User: The target is an ATP-binding protein from Actinomadura, possibly just one domain of it: MVEMLPLVAEVGSVAVGRRWLRDVLEPEFGEGHPKVDDTLQALSEVLTNAVLYGTGRHVRVTCTVDGDGAEVAVHNDGRAGGMRPQRQNAAPDAEGGRGLDLVAAFSDQWGIKLIPPDEVKVWFRVRFA

The starting antibody Fv is: VH: EVQLVQSGPELKKPGASVKVSCKASGYTSTRTFINWVRQAPGQGLEWMGWIFIGKGKTTYADDFKGRFVFSLDTSVSTAYLQISSLKAEDTAVYYCERREKNSNWGQGTLVTVSS VL: DIQVTQSPSSLSASVGDRVTITCITSTDFVILSNWYQQKPGKVPKLLISGFYILQPGVPSRFSGSGSGTDFTLTISSLQPEDVATYYCLQVFNSSYTFGQGTKVEIK

Modelled complex:
């Protein structure tokens, strides 16, 4: 099962993404499940990074649910000079790359994938079983 | 401002255990990582792993899975590194590093293992 | 864990010289690249996080760059206080790996 949400790349979209992801995960894994909250925390970090430091006007959030967990990804049209979570002059130095470190704290696995020609995907997985 | 104060130097025999403490003074967020880093005499830095304060989740580098255990006592704002079955090659300075907004390092704890 | 090769292992340069230190990784994806400075007898200090972000109080002569598997620390004009050992830290999927270090000295 794959669900997708397109978003405008703006700060208000982070809350929209979290609400959407909860509505996707809770029917599958149970209302109030603590791993749902972990998944929302990881999404908040990935999506905030894409909104604040990405270059596209739009982002897409995908959620793939399988029998024992979910993969969540954020897709944007940023250019990675290699790997590109942190390119902006905005006060990223206060939180400088740490948001992606926090993804590791709230997920079981995560990574970055470059999808030609210009798409950057940041993904993470959470096991519910 | 956060300062990290580590326990003092330890002299141990092979086969013993040691517990190094790393106490944070000042405010510590639950969104904080404590990294453990080893530096053998005259050698480079080795990342050992981290513990995430908010969840107590741990991750260990491959060479540090087994005898090395990270833990927390949040009531006293202290992280611990325990090393069991000490070997001579465990002789090193052990650092804790707090990664939150900034990077703050403890002063290091020398652990010497010799017969 | 990923493998990281840092080069050179040591270098000697004059004050004012441009100095370049390189880290090469074994993986397709490195999600962060940090640079640390350790002066003799001191604890390490973070200079650059997230590929190129200078930490507060770090002189602007330090810069980071790179992509893919190759990452570089540059000191545009070496100063006497820059004598230290420099380490890259490469981050891939919760796994962290230091380079072997580069000892920088003044001629």
């Amino acid at each position: 099962m794959v669900e997708m949400l397109p978003l405008v790349a703006e700060v208000g979209s982070v809350a929209v993404g979290r609400r959407w992801l909860r509505d996707v995960l809770e029917p599958e894994f149970g209302e109030g499940h603590p791993k749902v909250d972990d998944t929302l925390q990881a999404l908040s970090e990935v999506l905030t990074n894409a909104v604040l430091y990405g270059t596209g006007r739009h982002v897409r959030v995908t959620c793939t649910v399988d029998g024992d967990g979910a993969e969540v990804a954020v897709h944007n049209d940023g250019r990675a000079g290699g790997m590109r979570p942190q390119r902006q002059n905005a006060a990223p130095d206060a939180e400088g790359g740490r948001g992606l470190d926090l993804v590791a704290a709230f997920s079981d696995q995560w990574g970055i994938k470059l999808i030609p020609p210009d798409e950057v995907k940041v993904w993470f997985r959470v096991r519910f079983a | 401002e956060v300062q990290l104060v580590q326990s003092g130097p330890e002299l141990k025999k092979p086969g013993a255990s040691v517990k190094v403490s790393c106490k944070a003074s000042g405010y510590t967020s639950t969104r904080t990582f404590i990294n453990w880093v080893r530096q053998a005499p005259g050698q480079g830095l080795e990342w050992m792993g981290w513990i995430f304060i908010g969840k107590g989740k741990t991750t260990y580098a491959d060479d540090f899975k087994g005898r090395f255990v990270f833990s927390l006592d949040t009531s006293v704002s202290t992280a611990y590194l325990q090393i069991s079955s000490l070997k001579a090659e465990d002789t090193a300075v052990y650092y804790c590093e707090r990664r939150e907004k900034n990077s703050n390092w403890g002063q290091g704890t020398l652990v010497t293992v010799s017969s | 864990d990923i493998q990281v090769t840092q080069s050179p292992s040591s270098l000697s340069a004059s004050v004012g010289d441009r100095v370049t230190i390189t880290c090469i990784t074994s993986t397709d994806f490195v999600i962060l690249s940090n640079w640390y400075q350790q002066k003799p007898g001191k604890v390490p200090k973070l200079l650059i996080s997230g590929f190129y972000i200078l930490q507060p109080g770090v002189p602007s002569r330090f810069s980071g760059s790179g992509s893919g598997t190759d990452f570089t620390l540059t000191i545009s004009s070496l100063q006497p206080e820059d004598v230290a050992t420099y380490y890259c830290l490469q981050v891939f999927n919760s796994s962290y790996t230091f380079g072997q270090g580069t000892k920088v000295e003044i001629k």

Where does it sit?

Reply: It is modelled against the target's helical residues Asp38, Glu45 and Asp101 to Phe106, and the neighbouring strand around Trp110. All structures and outcomes here come from computation, not experiment. Numbering runs sequentially along each chain; antibody residues are marked heavy-chain or light-chain, and the rest are the target's.

User: Do asparagine in place of light-chain Tyr52, glycine in place of light-chain Asn93 and histidine in place of light-chain Ser94 improve recognition?

Reply: Yes, predicted recognition improves, and this mutant becomes the parent. In CDR-L3, the serine only grazes the target, whereas histidine hydrogen-bonds to the backbone of Ala104 and Ser107 and lies against Asp108 to Trp110. The glycine keeps a backbone hydrogen bond to Trp110, while the CDR-L2 asparagine gives up tyrosine's bonds to Gln86 through Gln88. Histidine's reach plausibly helps, but the pose shifts and no mutation is isolated.

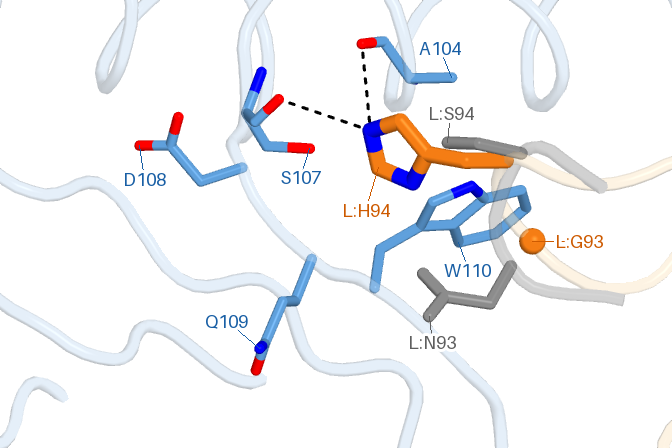
Light-chain histidine 94 and glycine 93 near target Ala104 and Ser107 to Trp110, with old side chains gray, new ones orange and target residues blue. Dashes in these pictures mark polar contacts in a single prediction; the text goes by what most predictions agree on, which may be fewer bonds.

User: Imagine the parent with tyrosine in place of heavy-chain Lys101, methionine in place of light-chain Val30 and aspartate in place of light-chain Leu32. How would affinity compare?

Reply: Predicted affinity is comparable, so the parent stays. The CDR-H3 tyrosine extends lysine's contact with Glu95 to Ala94 and Arg98, while both CDR-L1 positions lose their faint contacts. Covering more of this target loop brings no net gain here.

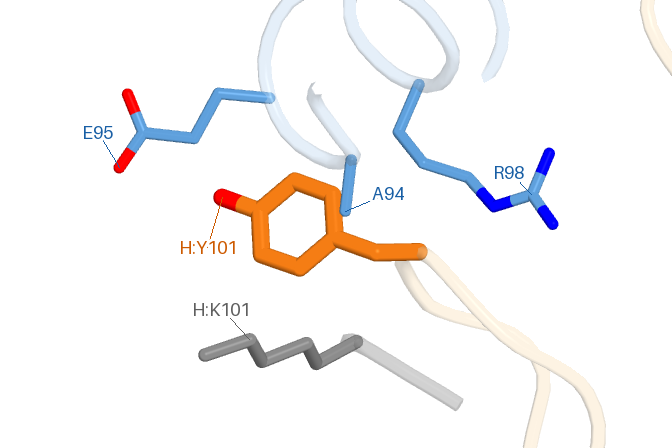
Tyrosine in place of heavy-chain Lys101, with target Ala94, Glu95 and Arg98.

User: Identify the impact of isoleucine in place of light-chain Leu32, methionine in place of light-chain Gly50 and lysine in place of light-chain Tyr96.

Reply: Computed binding strength is essentially unaffected, and the parent is kept. In a shifted pose, isoleucine and methionine exchange marginal contacts for hydrophobic packing on Leu100, with isoleucine also reaching Trp110. Neither tyrosine nor lysine engages the target steadily. The added contacts don't explain the flat result.

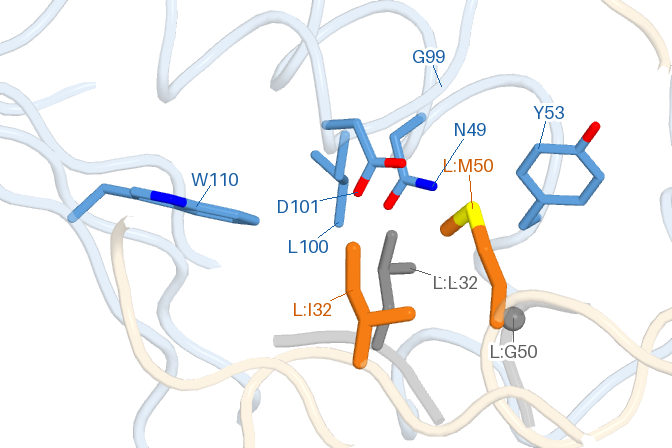
Light-chain isoleucine 32 and methionine 50 near target Leu100, Asp101 and Trp110, with the old binder laid onto the new pose.

User: Are leucine in place of heavy-chain Arg31, tryptophan in place of heavy-chain Lys57 and histidine in place of light-chain Val91 harmful or helpful?

Reply: Very harmful, by prediction, leaving no reliable pose. In the parent, the CDR-H1 arginine pairs with Glu45, the CDR-H2 lysine hydrogen-bonds to the backbone of Ala104 and Ser107, and the valine merely brushes Asp101. Losing two positive side chains against this acidic surface is a likely cause, though their shares are unknown.

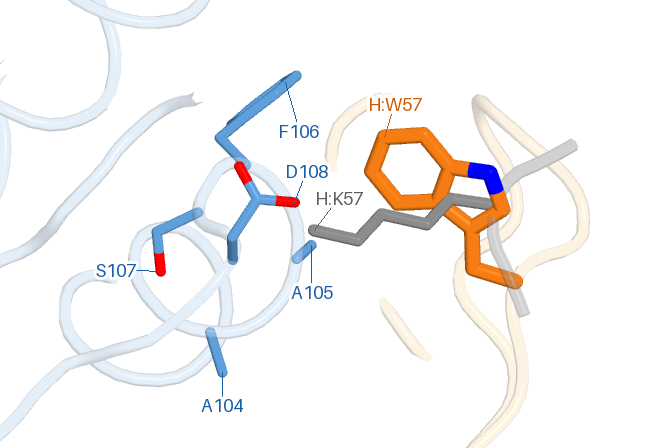
Tryptophan in place of heavy-chain Lys57, with target Ala104 to Asp108.

User: Is a mutant with aspartate in place of heavy-chain Arg99, tyrosine in place of heavy-chain Lys101 and glutamine in place of light-chain His94 an upgrade or a downgrade?

Reply: A steep predicted downgrade, with no trustworthy placement. It removes the arginine that pairs with Asp101, the lysine touching Glu95 and the histidine reaching the target's strand. The tyrosine is tolerated in an earlier mutant, so suspicion falls on the other two.

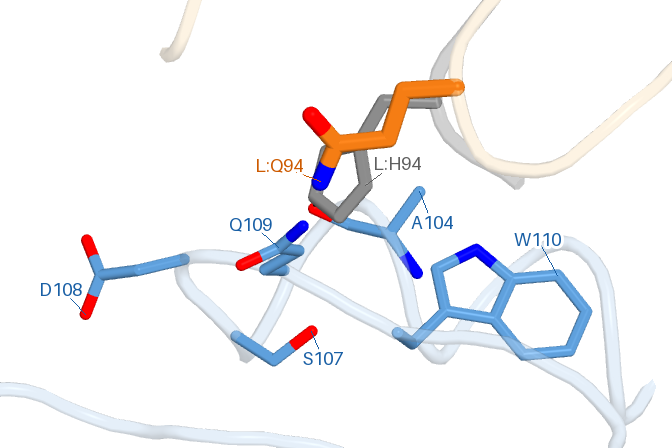
Glutamine in place of light-chain His94, with target Ala104 and Ser107 to Trp110.

User: Which direction does binding move with only aspartate in place of heavy-chain Arg99?

Reply: Downward, in the prediction. This CDR-H3 residue trades its salt bridge with Asp101 for one with Arg98 as the pose shifts, but its negative charge now lies near Asp101. The lost pairing and repulsion probably outweigh the new bridge. The drop is smaller than the triple mutant's, suggesting the other mutations contribute there.

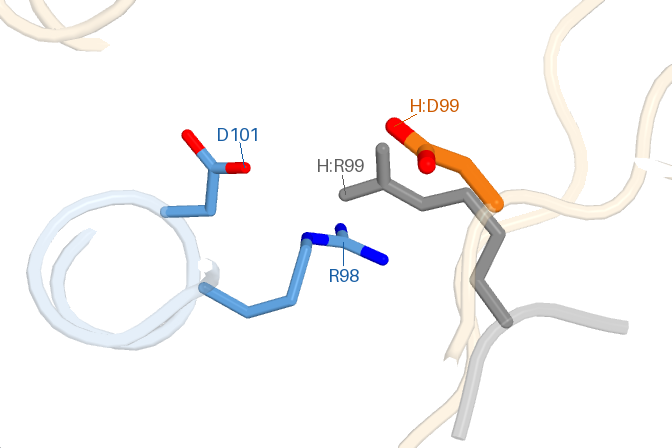
Aspartate in place of heavy-chain Arg99, with target Arg98 and Asp101.

User: Do tryptophan in place of heavy-chain Phe33, threonine in place of light-chain Asp28 and phenylalanine in place of light-chain Ile31 improve recognition?

Reply: No, predicted recognition worsens sharply, and no convincing pose emerges. The parent's CDR-H1 phenylalanine rests on Asp101, Leu102 and Ala105, its isoleucine on Trp110 and Ile112, and its aspartate has no lasting contact. Larger rings may crowd those two packed sites.

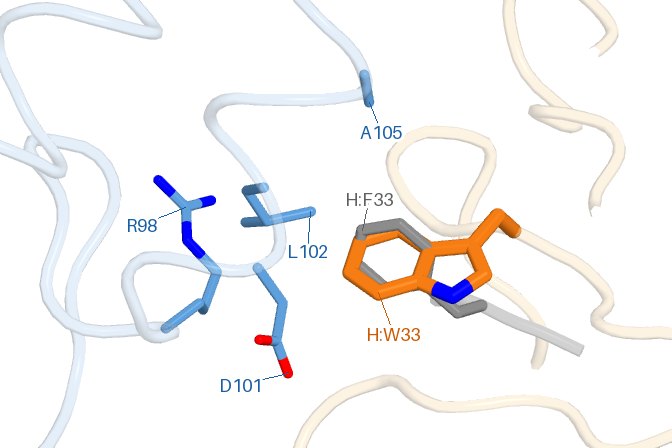
Tryptophan in place of heavy-chain Phe33, with target Arg98, Asp101, Leu102 and Ala105.

User: Imagine glycine in place of heavy-chain Lys101, leucine in place of light-chain Phe92 and lysine in place of light-chain Tyr96. How would affinity compare?

Reply: Predicted affinity is higher, making this the parent. Glycine relinquishes most of the Glu95 contact, and leucine, like the phenylalanine, stays clear of the target. In the shifted pose, the new CDR-L3 lysine pairs with Asp101 and heavy-chain Arg31 hydrogen-bonds to Gln41. The charge pairing may help, but the same lysine forms no bridge in an earlier mutant, so context seems to matter.

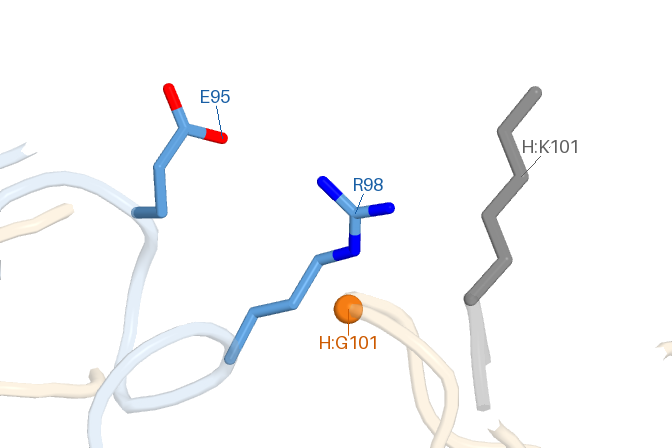
Glycine in place of heavy-chain Lys101, with target Glu95 and Arg98.

User: Identify the impact of tyrosine in place of heavy-chain Lys55, glutamine in place of light-chain Leu32 and leucine in place of light-chain Gly93.

Reply: Modelled binding strength decreases. Tyrosine reduces the Asp38 salt bridge to a hydrogen bond. Glutamine touches Gly97, abandoning the hydrophobic Leu100, Trp110 and Ile112. The new leucine covers the latter two but loses glycine's backbone bond to Trp110. Heavy-chain Arg31 also swings from Glu45 to Asp38, so the cost may be spread across the interface.

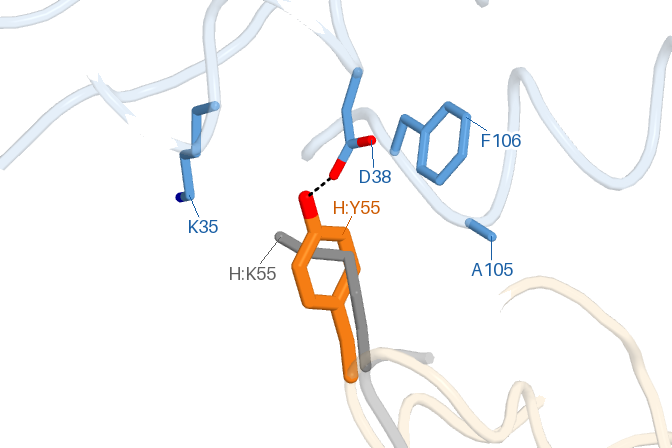
Tyrosine in place of heavy-chain Lys55 near target Asp38, Ala105 and Phe106, with the old binder laid onto the new pose.

User: Are valine in place of heavy-chain Ile53, isoleucine in place of light-chain Val30 and asparagine in place of light-chain His94 harmful or helpful?

Reply: Harmful, the prediction suggests. The heavy-chain position makes no stable contact either way, and the new isoleucine adds Val120 to its packing on Ile112 and Leu114. Asparagine touches Ala104 and hydrogen-bonds to Trp110, but lacks histidine's bonds to the Ala104 and Ser107 backbone, the likeliest source of the loss.

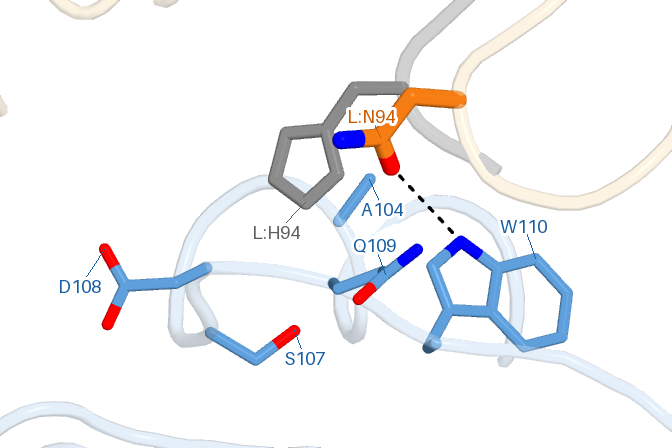
Asparagine in place of light-chain His94, with target Ala104 and Ser107 to Trp110.

User: Is a mutant with asparagine in place of heavy-chain Phe33, valine in place of heavy-chain Lys57 and phenylalanine in place of light-chain His94 an upgrade or a downgrade?

Reply: A large predicted downgrade, with no dependable pose. Asparagine removes the ring lying on the target helix. Neither the valine nor the new phenylalanine side chain can donate hydrogen bonds to the Ala104 and Ser107 backbone, as lysine and histidine can. Any of these losses could matter.

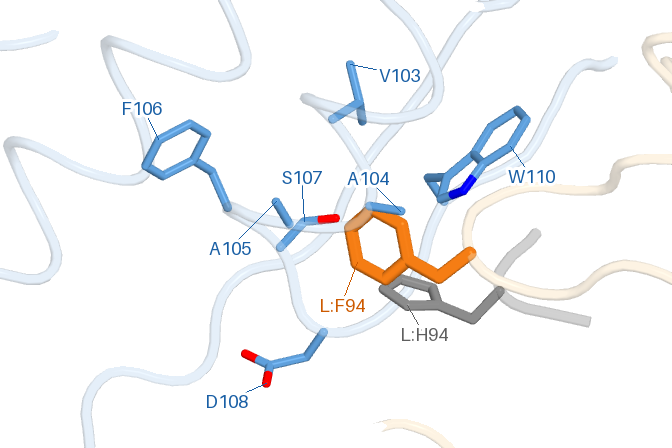
Phenylalanine in place of light-chain His94 near target Ala104, Ser107 and Trp110, laid onto the parent's pose.

User: Which direction does binding move with arginine in place of heavy-chain Phe52, histidine in place of heavy-chain Lys55 and methionine in place of light-chain Val30?

Reply: Far downward, as computed, and the placement becomes uncertain. The parent's CDR-H2 phenylalanine covers Leu102, Ala105 and Phe106, a greasy patch ill suited to arginine. Mostly neutral histidine is a poor substitute for the lysine paired with Asp38, and methionine might disturb valine's fit against Ile112 and Leu114. These explanations remain inferences.

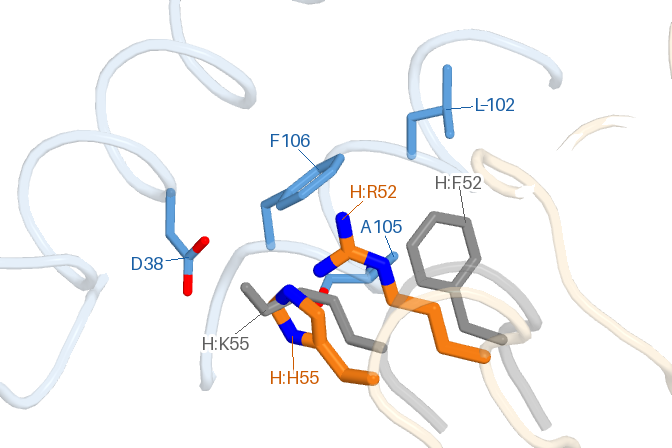
Heavy-chain arginine 52 and histidine 55 near target Asp38, Leu102, Ala105 and Phe106, laid onto the parent's pose.

User: Does tyrosine in place of light-chain Gly50 improve recognition?

Reply: Yes, predicted recognition improves, and this mutant becomes the parent. Where the CDR-L2 glycine has no lasting contact, tyrosine lies against Gly97 and Asp101 and hydrogen-bonds to the latter. The pose shifts, bringing light-chain Ile53 onto Gly96. The gain belongs to this mutation, though not necessarily to those contacts.

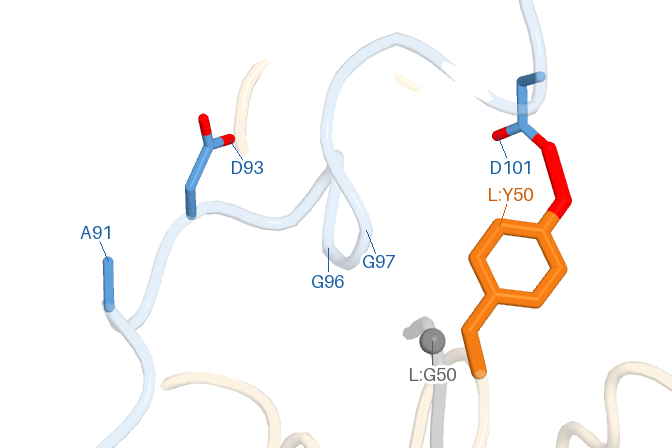
Tyrosine in place of light-chain Gly50, with target Gly96, Gly97 and Asp101.

User: Imagine the parent differing only by threonine in place of light-chain Tyr50. How would affinity compare?

Reply: Predicted affinity is roughly unchanged, and the parent stays. Threonine makes no steady contact, and light-chain Ile53 leaves Gly96. Tyrosine's contacts therefore seem dispensable. Replacing flexible glycine might steady the loop, but the earlier mutant with methionine here shows no net gain, so the reason is unresolved.

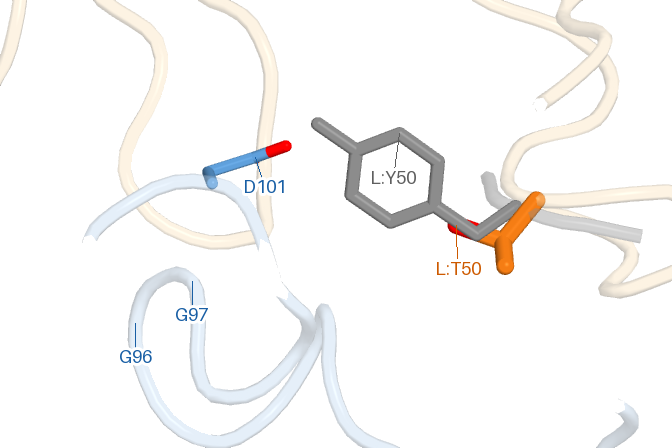
Threonine in place of light-chain Tyr50, with target Gly96, Gly97 and Asp101.

User: Which design is best overall?

Reply: The current parent: VH: EVQLVQSGPELKKPGASVKVSCKASGYTSTRTFINWVRQAPGQGLEWMGWIFIGKGKTTYADDFKGRFVFSLDTSVSTAYLQISSLKAEDTAVYYCERREGNSNWGQGTLVTVSS VL: DIQVTQSPSSLSASVGDRVTITCITSTDFVILSNWYQQKPGKVPKLLISYFNILQPGVPSRFSGSGSGTDFTLTISSLQPEDVATYYCLQVLGHSKTFGQGTKVEIK

It carries heavy-chain Gly101 and light-chain Tyr50, Asn52, Leu92, Gly93, His94 and Lys96. Its predicted binding is far better than the start's, with moderate confidence in the interface.

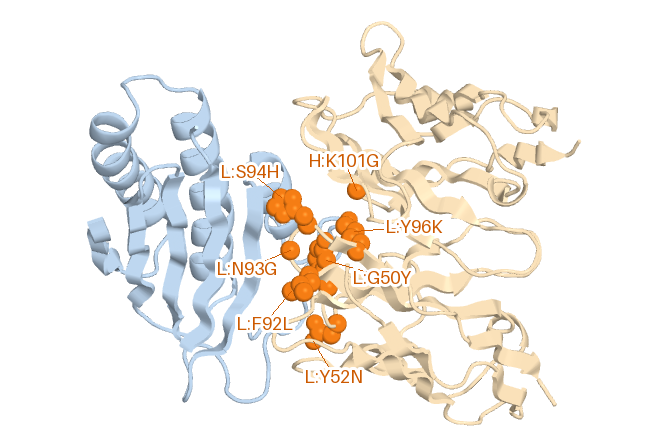
The final complex, with target pale blue, binder pale orange and side chains that differ from the start as orange spheres.

User: What does this target want from a binder?

Reply: The predictions favor positive heavy-chain Arg31 and Lys55 facing Glu45 and Asp38, and aromatic heavy-chain Phe33 and Phe52 on the helix around Leu102 and Ala105. They favor hydrogen-bond donors, heavy-chain Lys57 and light-chain His94, at the Ala104 and Ser107 backbone. Along the strand, hydrophobic light-chain Val30 and Leu32 cover Trp110, Ile112 and Leu114, while light-chain Gly93 bonds through its backbone. Most of this evidence comes from combined mutations.

Single mutations favor tyrosine over glycine at light-chain 50, with threonine comparable to tyrosine, and arginine over aspartate at heavy-chain 99, although the bridges from that arginine and light-chain Lys96 to Asp101 are not evident in the final model. The predictions argue against negative charge beside Asp101, replacing the backbone-binding donors, and adding bulk or polarity to the rings on the helix.